# An antibody Fv against a cyanobacterial photolyase/cryptochrome domain

The starting design was an antibody Fv set against helices, strands and connecting loops of a photolyase/cryptochrome alpha/beta domain-containing protein from Cyanophyceae. All structures and changes in binding described here were predicted by computation, not measured.

Target sequence: MPSLIWFNEDSLNPEHQMVKDYADAPKVYVFDAPYLQAQNIAKHRIQFIYEALLEIPSIQIYKGETVAVLLQLIKDLAISEVVTTETPNHMIKGWQNELQKSIDLVTYPEIFPVTDHSSPRRFSRYWRKHERSWLTV

Starting design: VH: EVQLVESGGGLVQPGGSLRLSCAASGFTISRSRMSWVRQAPGKGLEWVSVIFTNGDTYYADSVKGRFTISRHNSKNTLYLQMNSLRAEDTAVYYCARLRPGDAVWGQGTTVTVSS VL: DIVMTQSPSFLSASVGDRVTITCRASQGIDEFFLAWYQQKPGKAPKLLIYAASSLQSGVPSRFSGSGSGTEFTLTISSLQPEDFATYYCQQNDDSGIITFGQGTKLEIK

Predicted starting complex, target first:
Amino acid sequence: MPSLIWFNEDSLNPEHQMVKDYADAPKVYVFDAPYLQAQNIAKHRIQFIYEALLEIPSIQIYKGETVAVLLQLIKDLAISEVVTTETPNHMIKGWQNELQKSIDLVTYPEIFPVTDHSSPRRFSRYWRKHERSWLTV
Amino acid sequence: EVQLVESGGGLVQPGGSLRLSCAASGFTISRSRMSWVRQAPGKGLEWVSVIFTNGDTYYADSVKGRFTISRHNSKNTLYLQMNSLRAEDTAVYYCARLRPGDAVWGQGTTVTVSS
Amino acid sequence: DIVMTQSPSFLSASVGDRVTITCRASQGIDEFFLAWYQQKPGKAPKLLIYAASSLQSGVPSRFSGSGSGTEFTLTISSLQPEDFATYYCQQNDDSGIITFGQGTKLEIK
């Protein structure tokens, strides 16, 4: 019964409990250019997200529309459940609600450093490193 | 071993109510989408209801407004509350975890709605 | 709702025959979410095929599935006595709504 770990920008922590609980599962992030543009994510923030992703061992970074990419991965890898984190981000919640209609979605509590964390939605300290290799905007 | 065991079926008069239970073992019920499926005597399978991991619920039109799916996570148990029962609700009721390549069904519990 | 229509509804065949059961969806579905079940009297359904063509563990290789879009088939290449049952297709590609075909009852001559 294979699982897939789906990271969002609110949960780019390689030490997250879901990574420990699902140690053998593929770890995936979807670079969704229309979403990032709609959120007015600056190029330096995109680079910062990418650099945070590189700290996650064996991370697989895909490009495309999030739900469509995840549904294709579910089929290609014969996935029976997707593991992810709760998030206050309403657009990401919308993707989770749509995805759960097709596959079991296991959601972990959002992990914030106690009271010291900036808004996780913004990734305010992230920088772009490889923007041209990932963006088509 | 993953197992589902239904209970609570019986004979009830039209307009009556009944609550079915489904005890799950070998997995955490709140981490899976759970369904009720029924089968009237001599008929095919009819999906009745689903509860998703986030607690959202959907129902077949034939039962909407009369049936309520719910779960009790600490008891690892799924429920189906059936109100305003009709003769056409007579069926064997199965609880099921329906995943691609991984389907688990209970043995079923029989509900008979008759005067 | 996506309506799943099976044909035939009833099938009589001999041991050793090749049988084919067809399932048609009222609109296109992704084959990953198409399954076939076998049900014997008094028993819960048993998963045979998932993702339209993937054989469930423990199911004999004489069972196979194919299809995409709106047309799917279940084939038994050499019918055995234990294959008498009712067969159902099932879709799960309708925004959380599941539907089953009406069933195909397979009897031996």

Binder residues carry H: or L: for the heavy or light chain, and target residues have no prefix. Numbering runs sequentially along each chain.

At the centre, H:Arg33 and H:Arg99 formed salt bridges with Asp104. H:Arg33 also hydrogen-bonded to the backbone of Lys101 and Ser102, while H:Arg99 paired with Glu81. Nearby, H:Phe52 rested on Gln100 and Lys101. On the light-chain side, L:Asp30 paired with Lys75, L:Phe32 lay against Ile74 and Lys75, and L:Phe33 covered Ser102.

## CDR-L1 and the target helices

The first candidate combined H:S32A, L:F32W and L:S95E, and was computed to be neutral. L:Glu95 formed a salt bridge with Lys101, which serine had only grazed. The tryptophan kept the contact with Lys75 but lost Ile74, and H:Ala32, like the serine before it, hardly met Asp104. The added charge pair brought no net gain in this combination, so the starting design remained the baseline.

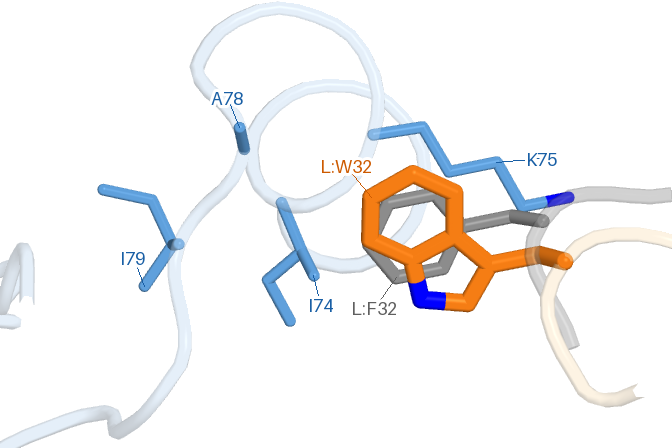
L:F32W beside target Ile74, Lys75 and Ala78, with the old side chain gray, the new one orange and target residues blue. These views use one predicted model apiece and draw its polar contacts as dashes; the discussion ignores those that don't recur across predictions.

H:S32A with L:F32W alone also left predicted binding about the same. Here the tryptophan touched both Ile74 and Lys75, as phenylalanine had, and H:Ala32 stayed marginal. Hydrogen bonds appeared from H:Arg31 to Tyr22 and from H:Arg33 to the Gln100 backbone, but the baseline was unchanged.

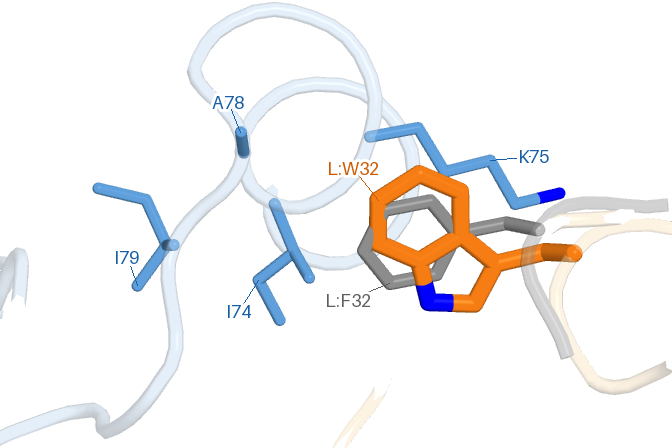
L:F32W with target Ile74, Lys75, Ala78 and Ile79.

The combination of H:R31N, L:F32W and L:F33Y was computed to be strongly favorable. L:Tyr33 preserved the ring's packing on Ser102 and added a hydrogen bond to that residue's backbone. L:Trp32 now lay across Lys75 and Ala78, H:Asn31 met Val106 as arginine had, and H:Arg33 gained a bond to the Gln100 backbone. A hydroxyl that satisfies an exposed backbone group without sacrificing packing is a plausible source of the gain, although the tyrosine was not tested alone. All three mutations entered the baseline.

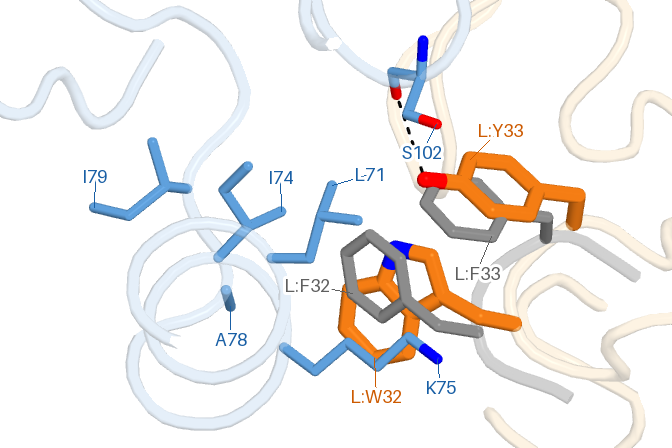
L:F32W and L:F33Y with target Ile74, Lys75, Ala78 and Ser102.

## The heavy chain around Asp104

H:T53V with L:G96Q was computed to be strongly unfavorable. In the baseline, H:Thr53 packed against Asp104 and Leu105 and hydrogen-bonded to the Leu105 backbone, while L:Gly96 skimmed Lys101. The candidate could not be placed reliably on the target, so its own contacts were unknown. Valine has threonine's shape without its hydroxyl, which may have cost the bond, but replacing a flexible glycine could also have strained CDR-L3.

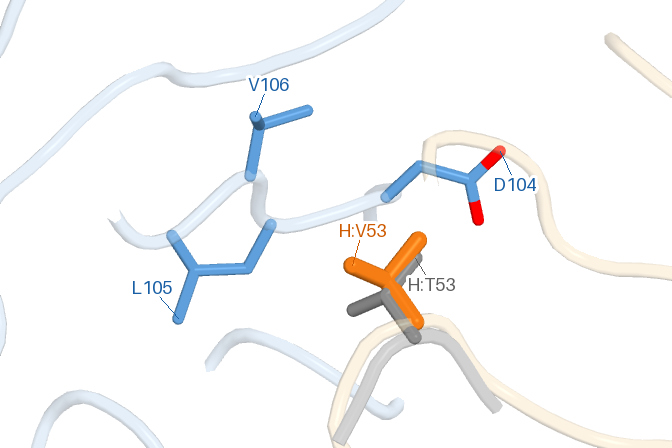
H:T53V overlaid on the baseline pose, with target Asp104, Leu105 and Val106.

For H:F52Y, H:R99L and L:W32Y, the computed change was heavily unfavorable, and no dependable binding geometry emerged. Leucine could not reproduce the salt bridges from H:Arg99 to Glu81 and Asp104, and a nonpolar group probably suited that acidic patch poorly. The aromatic swaps might also have disturbed H:Phe52's seat on Gln100 or L:Trp32's on Lys75 and Ala78.

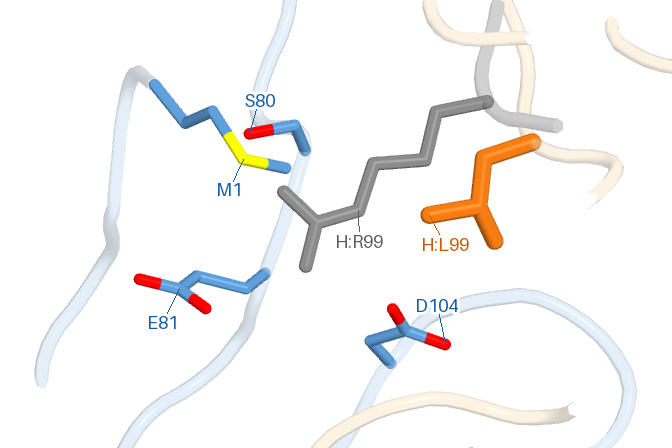
H:R99L with target Met1, Ser80, Glu81 and Asp104.

A candidate carrying H:R33Y, H:D102P and L:D93Q was computed to be far less favorable than the baseline, with its position left uncertain. H:Arg33 had combined a salt bridge to Asp104 with hydrogen bonds to the Gln100 and Lys101 backbone, work that a neutral tyrosine was unlikely to take over. H:Asp102 had only brushed Met1 and L:Asp93 had no stable partner, though proline could have reshaped CDR-H3.

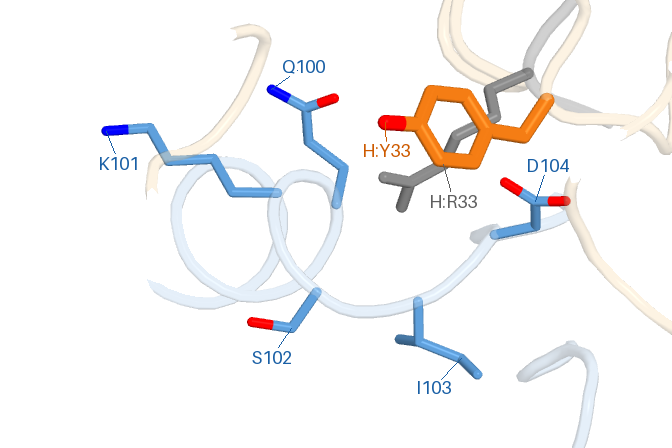
H:R33Y overlaid on the baseline pose, with target Gln100 through Asp104.

## CDR-L3 and Lys101

Together, H:S32A, L:D94K and L:S95E were computed to be favorable. L:Glu95 turned a glancing contact with Lys101 into a salt bridge, as suits a longer, acidic side chain. L:Lys94 and H:Ala32 remained peripheral, and H:Asp102 settled against Met1. The same salt bridge had appeared in the neutral first candidate, so the benefit may have depended on L:D94K or on the altered baseline. All three mutations were carried forward.

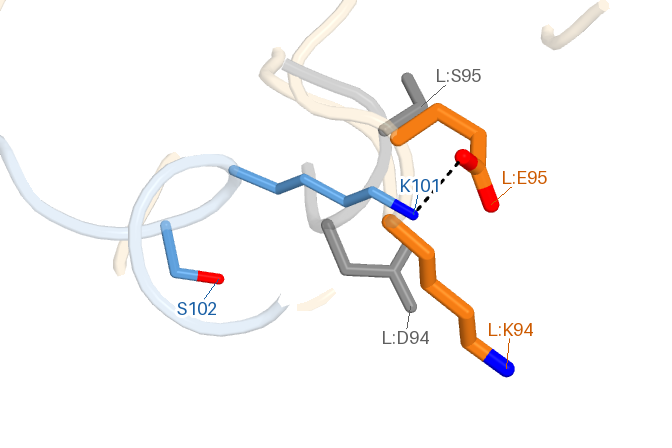
L:S95E and L:D94K with target Lys101 and Ser102.

## The central arginines and their flanking loops

H:R33H, H:R99Y and L:W32D gave a sharply unfavorable prediction with no trustworthy complex. Both arginines that paired with Asp104 were replaced by largely uncharged rings, and a small carboxylate replaced the indole over Lys75 and Ala78. Lost charge complementarity was a likely cause, perhaps compounded by lost packing.

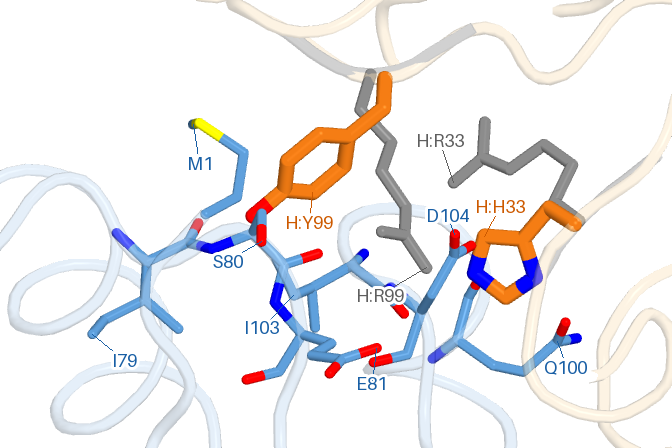
H:R33H and H:R99Y overlaid on the baseline pose, with target Glu81, Gln100 and Asp104.

The set H:R33W, L:W32Y and L:N92D was computed to be strongly unfavorable, and its placement was unresolved. Tryptophan offered bulk, but neither arginine's charge for Asp104 nor its spread of donors for the target backbone. The smaller L:Tyr32 may also have covered Lys75 and Ala78 less well. L:Asn92 had held no lasting contact.

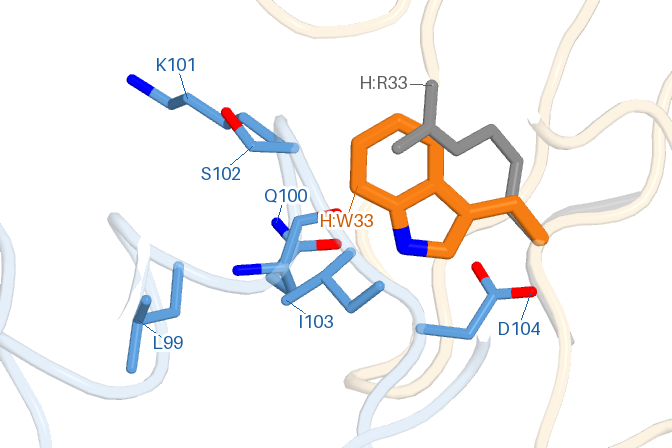
H:R33W overlaid on the baseline pose, with target Leu99 through Asp104.

Introducing H:I29F, H:N31R and L:K94A was computed to be very unfavorable, leaving no reliable pose. The old contacts explained little: H:Ile29 had no steady partner, L:Lys94 only grazed Lys101, and arginine had already packed on Val106 in the starting design, just as H:Asn31 did. A bulky phenylalanine may have distorted CDR-H1 from within, though the other mutations could have contributed.

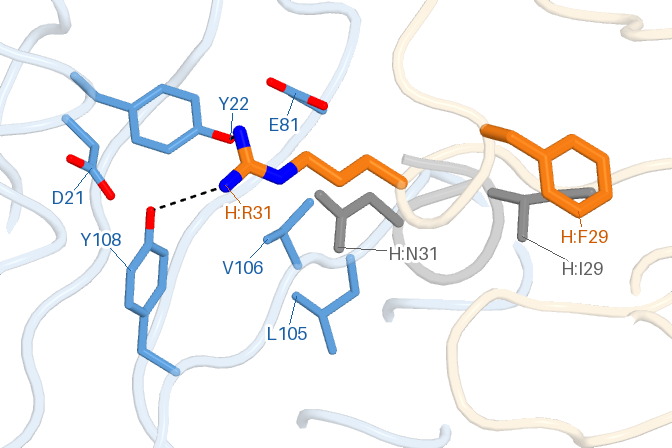
H:N31R and H:I29F with target Tyr22, Leu105, Val106 and Tyr108.

With H:R99L, L:D30E and L:Y33F, predicted binding became far less favorable and the Fv had no well-defined position. The mutations removed the charge facing Glu81 and Asp104, lengthened the acid paired with Lys75, and deleted the hydroxyl near the Ser102 backbone. Any of these could have mattered, although every candidate lacking H:Arg99 had fared badly.

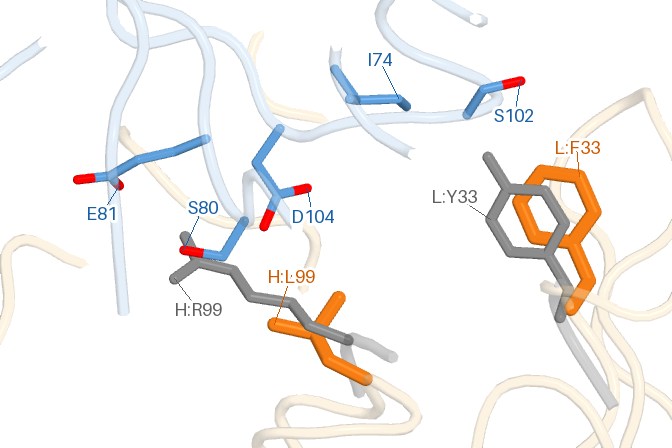
H:R99L and L:Y33F overlaid on the baseline pose, with target Glu81, Ser102 and Asp104.

## CDR-H2 and the rim near Gln100

H:T53V, H:D56N and L:G96D were computed to be strongly unfavorable, without a credible docking arrangement. H:Asp56 and L:Gly96 had made only faint contact with Gln100 and Lys101, respectively, whereas H:Thr53 had bonded to the Leu105 backbone. The missing hydroxyl was again a suspect, but both valine candidates also replaced L:Gly96, so the effects could not be separated.

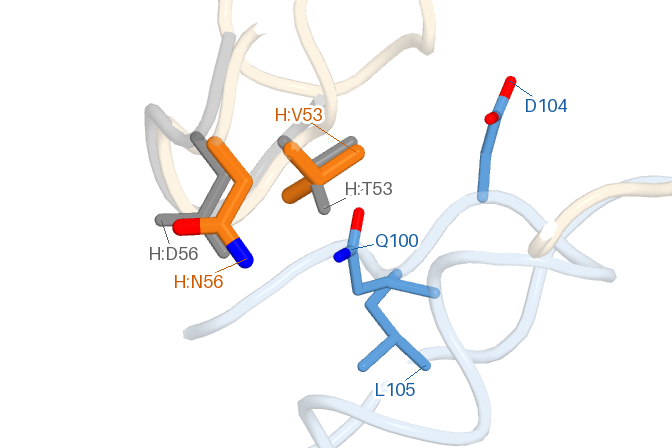
H:T53V and H:D56N overlaid on the baseline pose, with target Gln100, Asp104 and Leu105.

The pair H:Y58D and L:N92T was computed to be favorable and joined the baseline. Neither position held a steady target contact before or after, and H:Arg99 even lost its salt bridge to Glu81 and its packing against Asp104. The contacts did not explain this gain.

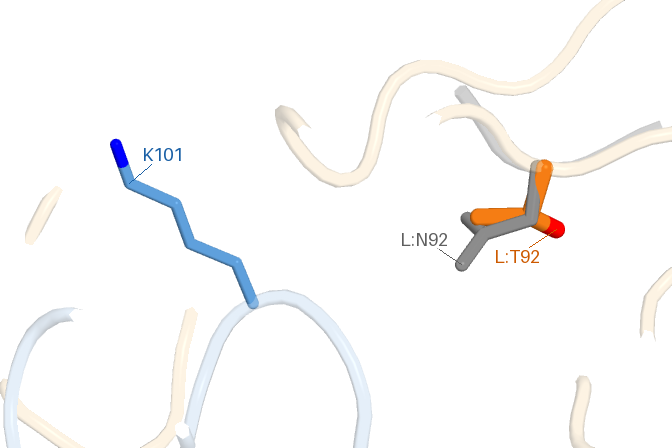
L:N92T with target Lys101.

H:N31Q with H:F52H was computed to be unfavorable. Glutamine still met Val106, and histidine still lay on Gln100 and Lys101. With the partners unchanged, the cause was unclear. The smaller, more polar ring may have packed less well along those side chains, or the longer amide may have fitted less neatly.

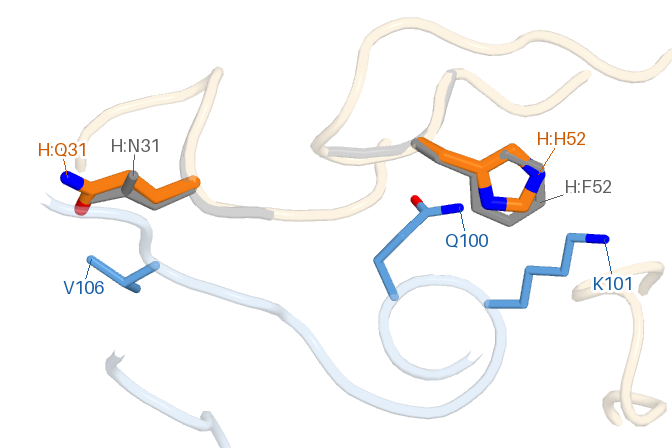
H:N31Q and H:F52H with target Gln100, Lys101 and Val106.

For H:F52S with L:D30T, the computed effect was severely unfavorable, and the complex could not be modelled with confidence. Serine removed the ring over Gln100 and Lys101, while threonine removed the charge paired with Lys75. Either loss, or both, could have accounted for the result.

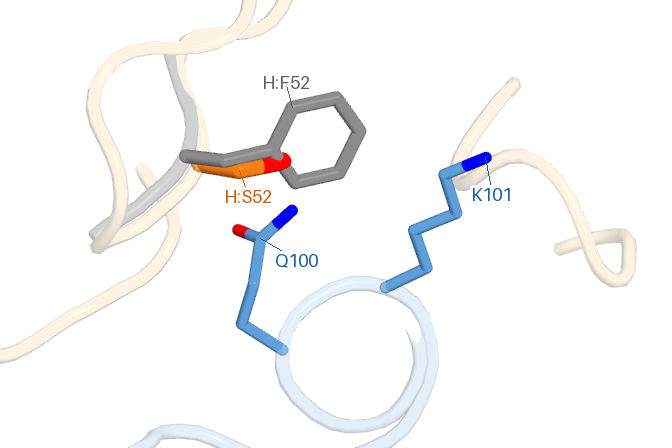
H:F52S overlaid on the baseline pose, with target Gln100 and Lys101.

## The whole interface

The best design carried H:R31N, H:S32A, H:Y58D, L:F32W, L:F33Y, L:N92T, L:D94K and L:S95E. It was computed to be far more favorable than the start, with a confidently predicted interface.

Final design: VH: EVQLVESGGGLVQPGGSLRLSCAASGFTISNARMSWVRQAPGKGLEWVSVIFTNGDTDYADSVKGRFTISRHNSKNTLYLQMNSLRAEDTAVYYCARLRPGDAVWGQGTTVTVSS VL: DIVMTQSPSFLSASVGDRVTITCRASQGIDEWYLAWYQQKPGKAPKLLIYAASSLQSGVPSRFSGSGSGTEFTLTISSLQPEDFATYYCQQTDKEGIITFGQGTKLEIK

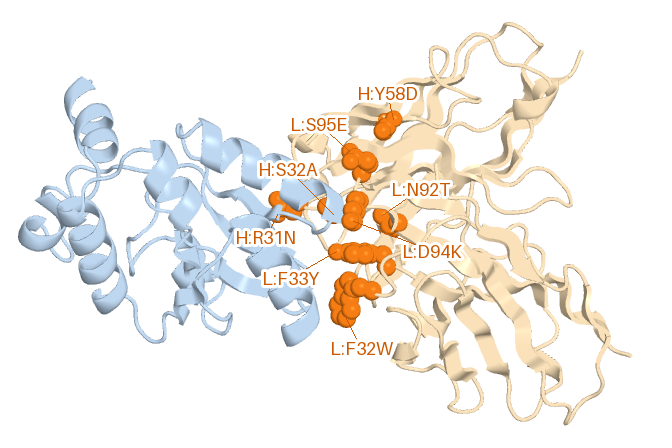
The final complex, with the target pale blue, the binder pale orange and side chains that differ from the start as orange spheres.

The predictions favored arginines at H:33 and H:99 facing Asp104, with H:Arg33 also bonding to the target backbone, and acids at L:30 and L:95 facing Lys75 and Lys101. Around these charges they favored aromatic packing: H:Phe52 on Gln100 and Lys101, L:Trp32 on Lys75 and Ala78, and L:Tyr33 both covering and hydrogen-bonding to Ser102. Small polar residues completed the surface, with H:Asn31 at Val106, H:Thr53 at Gln100 and Asp104, and H:Asn54 at Asn97.

They disfavored candidates that traded the central arginines for rings or leucine, shrank H:Phe52, enlarged H:Ile29, or replaced H:Thr53 together with L:Gly96. Because mutations always came in groups, these preferences were firmer for the combinations than for any single residue.